Target, a DUF2087 domain-containing protein from Mycoplasmatota: MKFDISDDDFNAFLETYVLSRTPLKFKEVPAKEKRKYMMLCMIIHHIDPTKIYHEFELNDILKPMVDDYVMIRRYLVDYGFLNREIDGSKYWVDCDLTEYSKFNKA

Starting design, an 83-residue minibinder: NRFLASMSEIELERYEAMSPEEQEAYERYKRRRWRRLELFHRQIWHLEQALEREGPGGEGAEELEEALESAKARLIEFLRQRQ

Predicted structure:
Amino acid sequence: MKFDISDDDFNAFLETYVLSRTPLKFKEVPAKEKRKYMMLCMIIHHIDPTKIYHEFELNDILKPMVDDYVMIRRYLVDYGFLNREIDGSKYWVDCDLTEYSKFNKA
Amino acid sequence: NRFLASMSEIELERYEAMSPEEQEAYERYKRRRWRRLELFHRQIWHLEQALEREGPGGEGAEELEEALESAKARLIEFLRQRQ
Repeated sequence: MKFDISDDDFNAFLETYVLSRTPLKFKEVPAKEKRKYMMLCMIIHHIDPTKIYHEFELNDILKPMVDDYVMIRRYLVDYGFLNREIDGSKYWVDCDLTEYSKFNKA
Repeated sequence: NRFLASMSEIELERYEAMSPEEQEAYERYKRRRWRRLELFHRQIWHLEQALEREGPGGEGAEELEEALESAKARLIEFLRQRQ
């Protein structure tokens, strides 16, 4: 993981930025990197690690979660959760989801 | 170089901070990993296509579903090997 995230850090993030867990929905994209990262750690559990996605398929997953879903899609690649083809047409999971399991809890 | 062109801004920054020997090792690792992931996804795609052609209730559908789930499980395990 990129940051050392305590349970207190995550609980504070949930209270401030998460509107719902089921369905997953966020108030906004956090400005601070650690909070943004916790958001990405939650979102990755909603992406199938065995599937190749077209960009529009990822957008359909992300749109219900947050207004600026295009920014989140970019961050998922930038922070190493997803990889993509050079032409940007296809995306896939390229991380160990078990590293982020504490962010998958209700 | 396809690998270099695929780097995010953050990954490139880390890469540029590495020694030449570390960069070469990282490139070899990433290329091997990319090839392995591509092979896993191609196998899953082929099984999905075969299952779609078989259709619901097809005689071979159960075997294809089992093979597909096994291929997915192997990919998931592969993703865990790099923690």

The site combined target loops (Pro49 to Ile52, Glu85 and Ile86, Asp94 to Asp96) with strand residues such as Trp92 and Val93 and a helical patch at Asp78 and Tyr79. The binder's N-terminal loop and first helix lay near target Ile86 and the helical patch, while its second and third helices covered the rest. All structures and binding outcomes here were computed, not measured.

## Variant 1: S8G

S8G, in the binder's N-terminal loop, raised predicted affinity over the starting design. Ser8 had rested against target Asp78 and hydrogen-bonded to its backbone, whereas glycine only grazed Val77 and Asp78. Binder Trp34 also gained contact with target Asn83. Glycine's backbone freedom may have been worth more than the lost bond. This variant became the current lead.

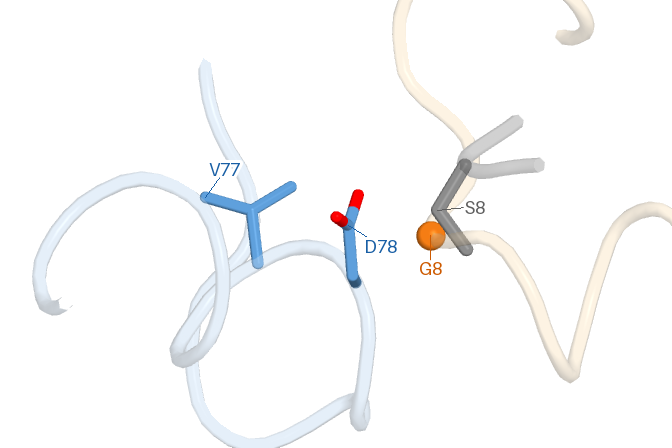
S8G beside Val77 and Asp78, with the old side chain in gray, the new residue in orange and target residues in blue. Dashes in these pictures mark polar contacts in a single prediction; the text goes by what most predictions agree on, which may be fewer bonds.

## Variant 2: L79K

L79K, in the third helix, made a far poorer predicted binder than the current lead. Leu79 had nestled against target Val93 and Asp94, and with lysine no reliable complex could be modelled. A charged group was probably hard to accommodate where a hydrophobic side chain had fitted.

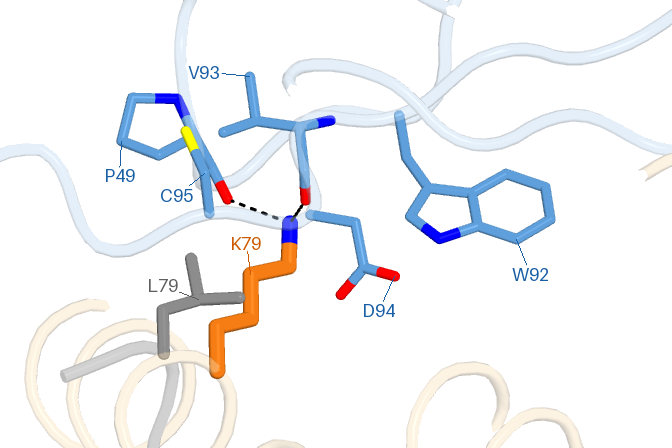
L79K with target Pro49, Trp92, Val93, Asp94 and Cys95.

## Variant 3: L37Y+R82K

L37Y+R82K left predicted affinity about level and was not kept. In the second helix, Leu37 had touched target Asp94; tyrosine instead met Ile52 and Trp92 and hydrogen-bonded to the backbone of Pro49 and Lys51. In the binder's tail, Arg82 had only brushed target Asp96, while lysine formed a salt bridge with Asp94 and bonded to the target backbone. Other contacts came and went, and the richer network brought no net benefit.

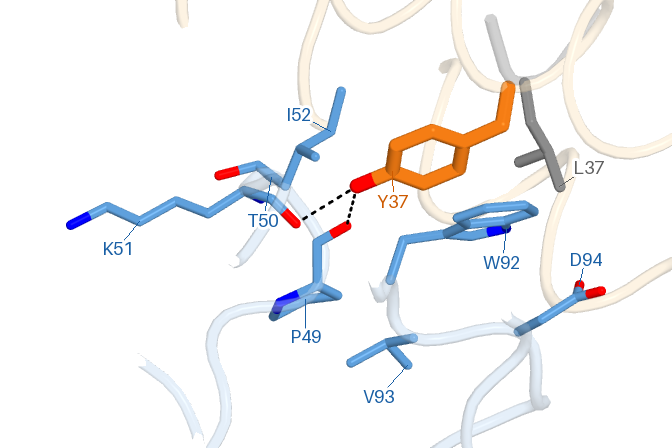
L37Y among target Pro49, Lys51, Ile52, Trp92 and Asp94.

## Variant 4: K72N

With K72N, in the third helix, predicted affinity fell. Both lysine and asparagine lay against target Thr50, although binder Trp34 lost its contact with target Asn83. Lysine's longer chain may have covered the threonine better, but the contacts offered no clear explanation.

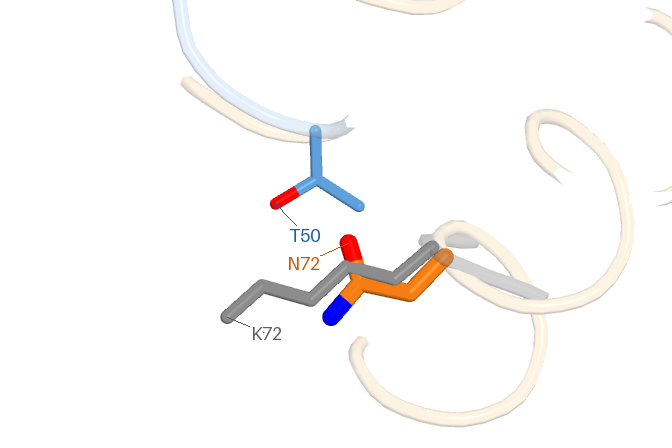
K72N next to target Thr50.

## Variant 5: A5L+I10F

A5L+I10F outperformed the current lead in silico and replaced it. In the N-terminal loop, Leu5 kept alanine's contact with target Ile86. In the first helix, Ile10 had touched target Lys2 and Tyr79 and shared a backbone hydrogen bond with Asp78; phenylalanine lost that bond but lay against all three. Greater hydrophobic coverage plausibly helped, though neither swap was tested alone.

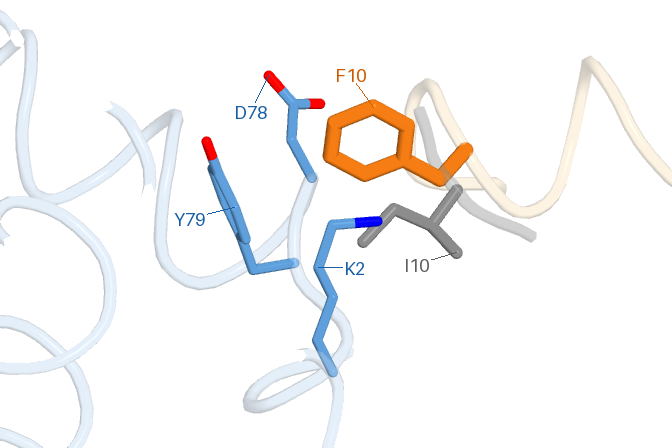
I10F with target Lys2, Asp78 and Tyr79.

## Variant 6: F10Y+R33Y

Predicted affinity fell sharply with F10Y+R33Y. Tyr10 retained phenylalanine's contacts and added hydrogen bonds to target Glu33, Tyr79 and the Asp78 backbone. In the second helix, Tyr33 replaced arginine's salt bridge to target Asp94 with a hydrogen bond and close contact. Losing the charge pair, stripping water from the new hydroxyls, or both could have been responsible.

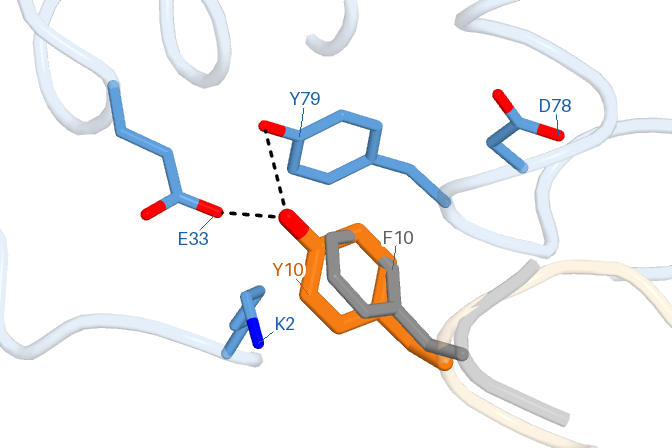
F10Y with target Lys2, Glu33, Asp78 and Tyr79.

## Variant 7: A67Q

A67Q made no appreciable difference to predicted binding, so the current lead stood. Neither alanine nor glutamine at this third-helix position kept in contact with the target, which probably explained the tolerance.

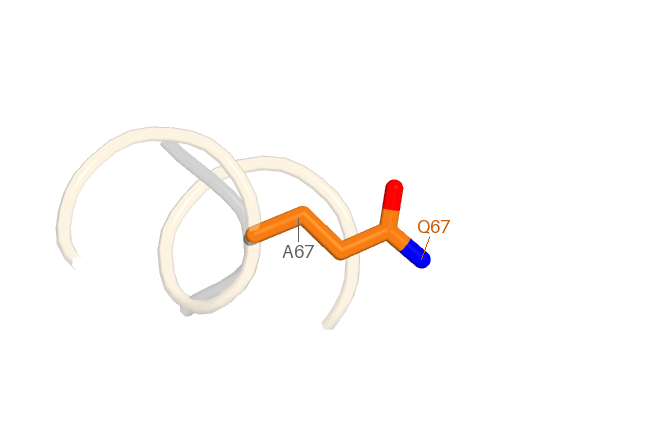
A67Q, with no target residue near enough to be drawn.

## Variant 8: F10Y+R80L

F10Y+R80L underperformed in silico. Tyr10 again hydrogen-bonded to target Glu33 and Tyr79, this time losing contact with Asp78. In the third helix, Arg80 had lain along target Asp96 and Thr98, a polar pair that the shorter, nonpolar leucine scarcely reached. Either swap could have caused the decline.

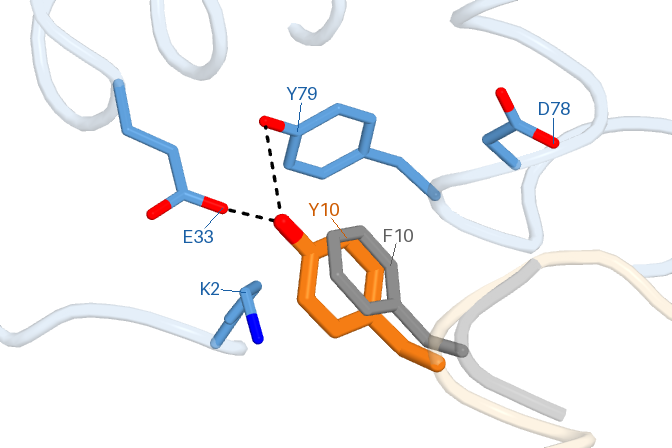
F10Y near target Lys2, Glu33, Asp78 and Tyr79.

## Variant 9: L37R

L37R gave a poorer predicted binder. Arginine exchanged leucine's contact with target Asp94 for one with Trp92 and hydrogen-bonded to the backbone of Pro49 and Lys51, while binder Arg80 gained a salt bridge to target Asp96. Tyr37 had made similar backbone bonds in a variant with no net loss, so the cost may have come from partly burying a charge.

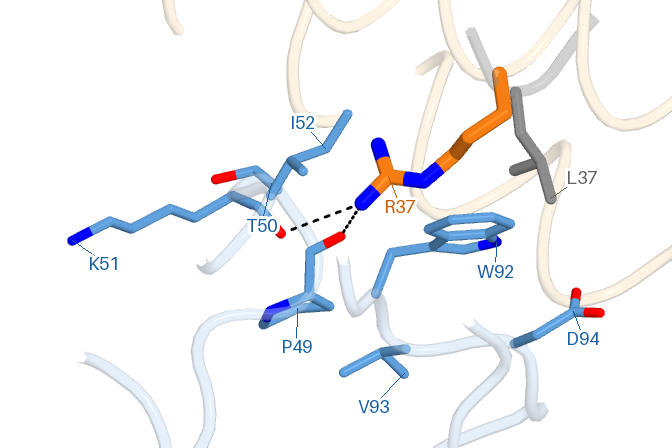
L37R among target Pro49, Lys51, Trp92 and Asp94.

## Variant 10: R2W+L79E

R2W+L79E lowered predicted affinity greatly. Arg2, in the N-terminal loop, had touched target Ile86, and binder Leu79 had touched target Val93, but the variant could not be placed with confidence. The resemblance to L79K suggested that position 79 tolerated neither charge, although the tryptophan may also have contributed.

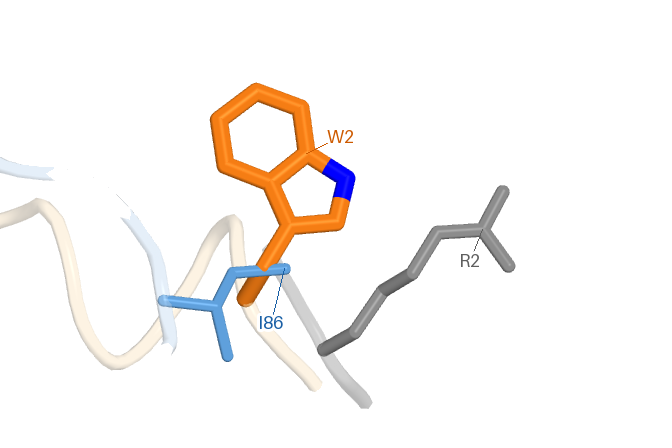
R2W beside target Ile86, with the variant laid onto the earlier design's pose.

## Variant 11: R82K

On its own, R82K roughly matched the current lead in silico and was not carried forward. Arg82 had no lasting target contact, whereas lysine formed a salt bridge with target Asp94 and bonded to its backbone. Near a chain end, such bonds may only have repaid the cost of ordering a mobile residue.

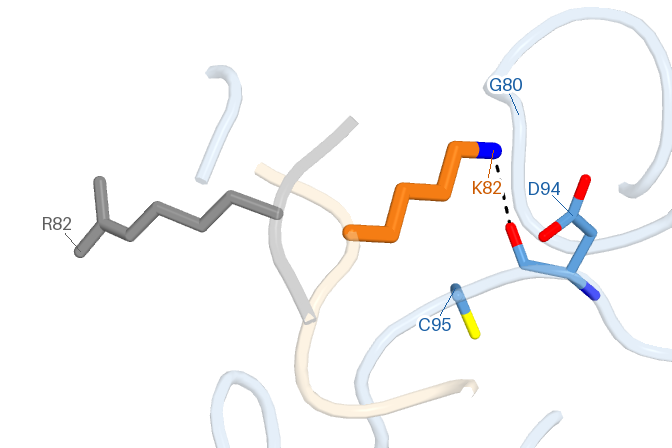
R82K with target Gly80, Asp94 and Cys95.

## Variant 12: K30Q+R80H

K30Q+R80H was a much poorer predicted binder. Lys30, in the second helix, had skimmed target Asn83 and Asp94, and glutamine lost even that. His80 kept arginine's contacts with target Asp96 and Thr98 and added hydrogen bonds to both. Each swap removed positive charge near an aspartate, which may have outweighed the new bonds.

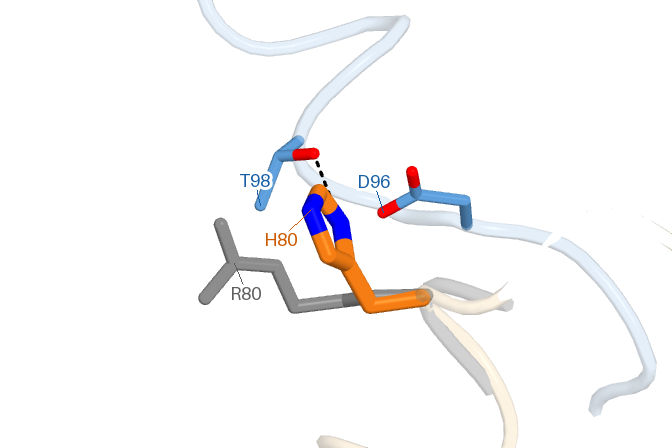
R80H beside target Asp96 and Thr98.

## Variant 13: R2K+K30W

Predicted affinity dropped with R2K+K30W. Binder Lys2 preserved the contact with target Ile86 and added a salt bridge to Glu85, while binder Trp30 only grazed target Asp94 and no longer reached Asn83. Loss of the charge at position 30 was a plausible cause, but the swaps were not separated.

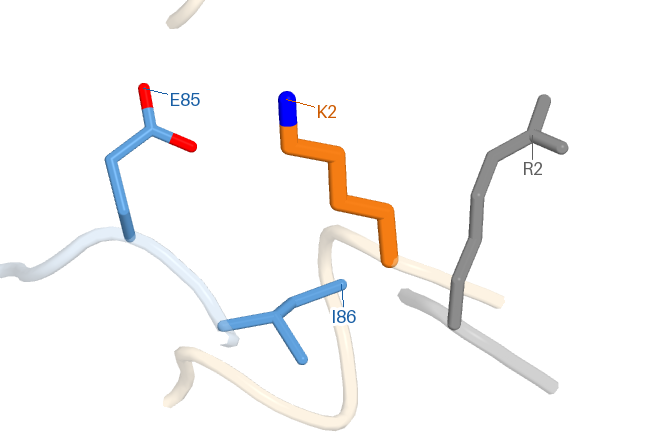
R2K with target Glu85 and Ile86.

## Variant 14: R2W+L37N

R2W+L37N underperformed by a wide margin in silico. Trp2 touched target Ile86 as arginine had. Asn37 traded leucine's steady contact with target Asp94 for glancing ones with Trp92, Val93 and Asp94. A small polar residue may have filled this partly hydrophobic space poorly, though R2W could have shared the blame.

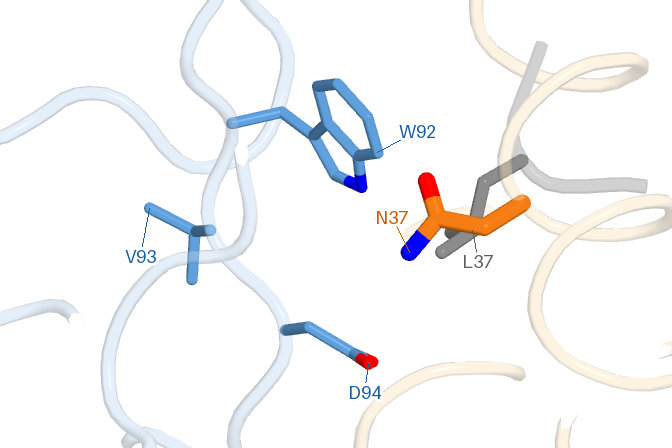
L37N near target Trp92, Val93 and Asp94.

## Variant 15: K30I+R33K+L79A+R80Q

K30I+R33K+L79A+R80Q sent predicted affinity steeply down. No dependable binding geometry emerged, so only the old contacts could be read. The swaps trimmed the leucine facing target Val93, altered the salt-bridge partner of target Asp94, and removed positive charges near Asp94 and Asp96. Together they probably undermined the hold on this stretch.

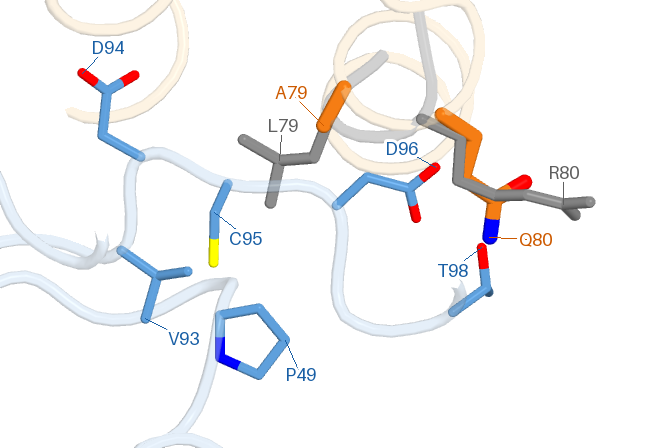
L79A+R80Q with target Pro49, Val93, Asp94, Asp96 and Thr98.

## Variant 16: E9I+K30E+R33Q+L75F

A far poorer predicted binder resulted from E9I+K30E+R33Q+L75F, again without a trustworthy pose. In the current lead, Glu9 of the first helix had contacted target Asp78, Leu75 of the third had met target Thr50, and binder Lys30 and Arg33 had faced target Asp94. Reversing one charge and removing another beside that aspartate was probably unfavorable, but no swap could be singled out.

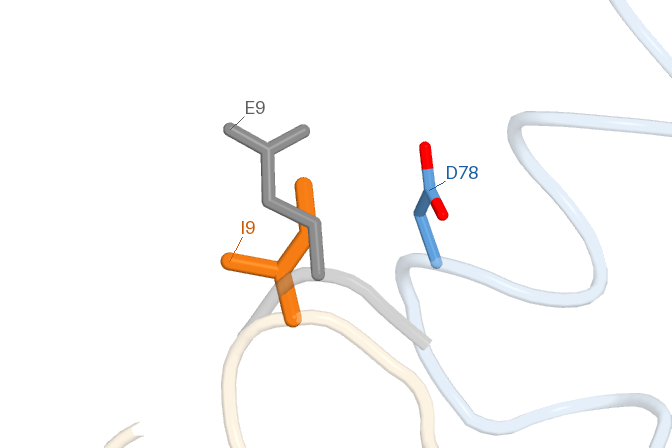
E9I next to target Asp78.

## Variant 17: R2P+L5A+W34H+S70A

R2P+L5A+W34H+S70A reduced predicted affinity. Binder Pro2 and Ala5 still touched target Ile86, His34 in the second helix still met target Trp92, and position 70 in the third helix stayed out of contact. The unchanged partners did not explain the result, although smaller side chains may have buried less surface.

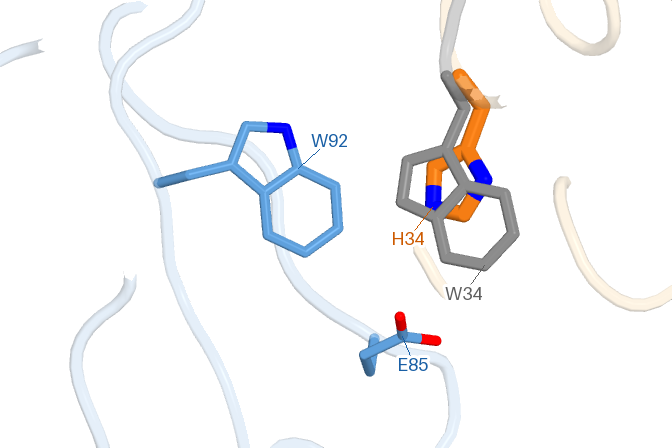
W34H with target Glu85 and Trp92.

## Variant 18: K30Q

K30Q alone underperformed the current lead in silico. Lysine's light contacts with target Asn83 and Asp94 vanished, and a new salt bridge from binder Arg82 to Asp94 did not compensate. Lys30 may therefore have acted through longer-range attraction. The loss was smaller than with K30Q+R80H, implying that R80H had done additional harm there.

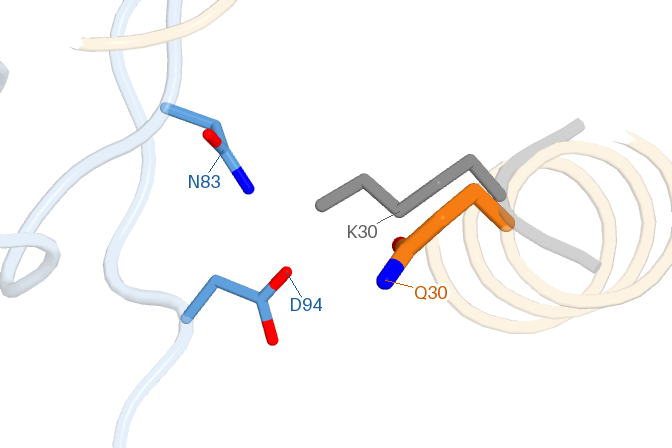
K30Q near target Asn83 and Asp94.

## Variant 19: S6R+E9K+W34Y+E38M

Predicted affinity rose with S6R+E9K+W34Y+E38M, which became the current lead. In the N-terminal loop, Ser6 had hardly reached target Arg84, whereas arginine lay against it and made a backbone-to-backbone hydrogen bond despite their like charges. Lys9 kept glutamate's contact and backbone hydrogen bond with target Asp78 while removing the pairing of negative charges.

In the second helix, Tyr34 preserved tryptophan's contact with target Trp92 and added a hydrogen bond to Glu85. Glu38 had lacked a steady partner, but methionine settled against the target's hydrophobic Ile52 and Trp92. Binder Leu5 also shifted from target Ile86 to Trp92. Reduced repulsion at Asp78 and fuller coverage of Trp92 were plausible benefits, though the credit could not be divided.

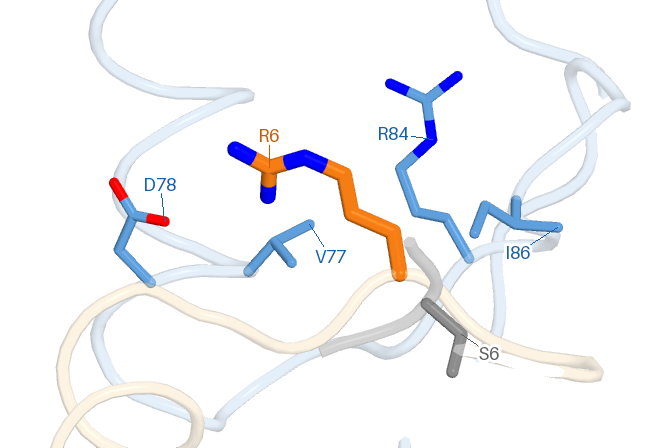
S6R with target Val77, Asp78, Arg84 and Ile86.

## The final design and what the predictions favored

Variant 19 was the best overall and a far better predicted binder than the start, carrying A5L+S6R+S8G+E9K+I10F+W34Y+E38M in a confidently modelled interface.

Final sequence: NRFLLRMGKFELERYEAMSPEEQEAYERYKRRRYRRLMLFHRQIWHLEQALEREGPGGEGAEELEEALESAKARLIEFLRQRQ

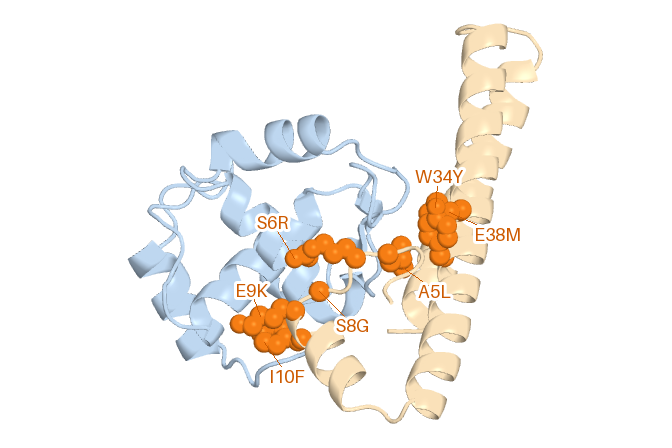
The final complex, with the target in pale blue, the binder in pale orange and side chains that differ from the start as orange spheres.

The predictions favored hydrophobic or aromatic side chains across much of the site: binder Leu79 against target Val93, Phe10 against target Tyr79, and Leu5, Tyr34 and Met38 around target Trp92. Binder His41, Lys72, Leu75 and Ile76 covered the target's Pro49 to Ile52 loop, with lysine preferred over asparagine at 72. Near the binder's N terminus, glycine was preferred over serine at 8, and Leu4, Arg6 and Lys9 made backbone hydrogen bonds with target Ile86, Arg84 and Asp78, respectively.

They also favored positive charge at binder positions 30, 33 and 80, facing target Asp94 and Asp96, although only position 30 was tested alone. They argued against removing those charges, placing a charge at 79, or putting arginine at 37, and less certainly against asparagine at 37 or tyrosine at 10. Extra hydrogen bonds and salt bridges did not reliably raise predicted affinity, so the predictions favored preserving hydrophobic fit and complementary charge before adding polar contacts.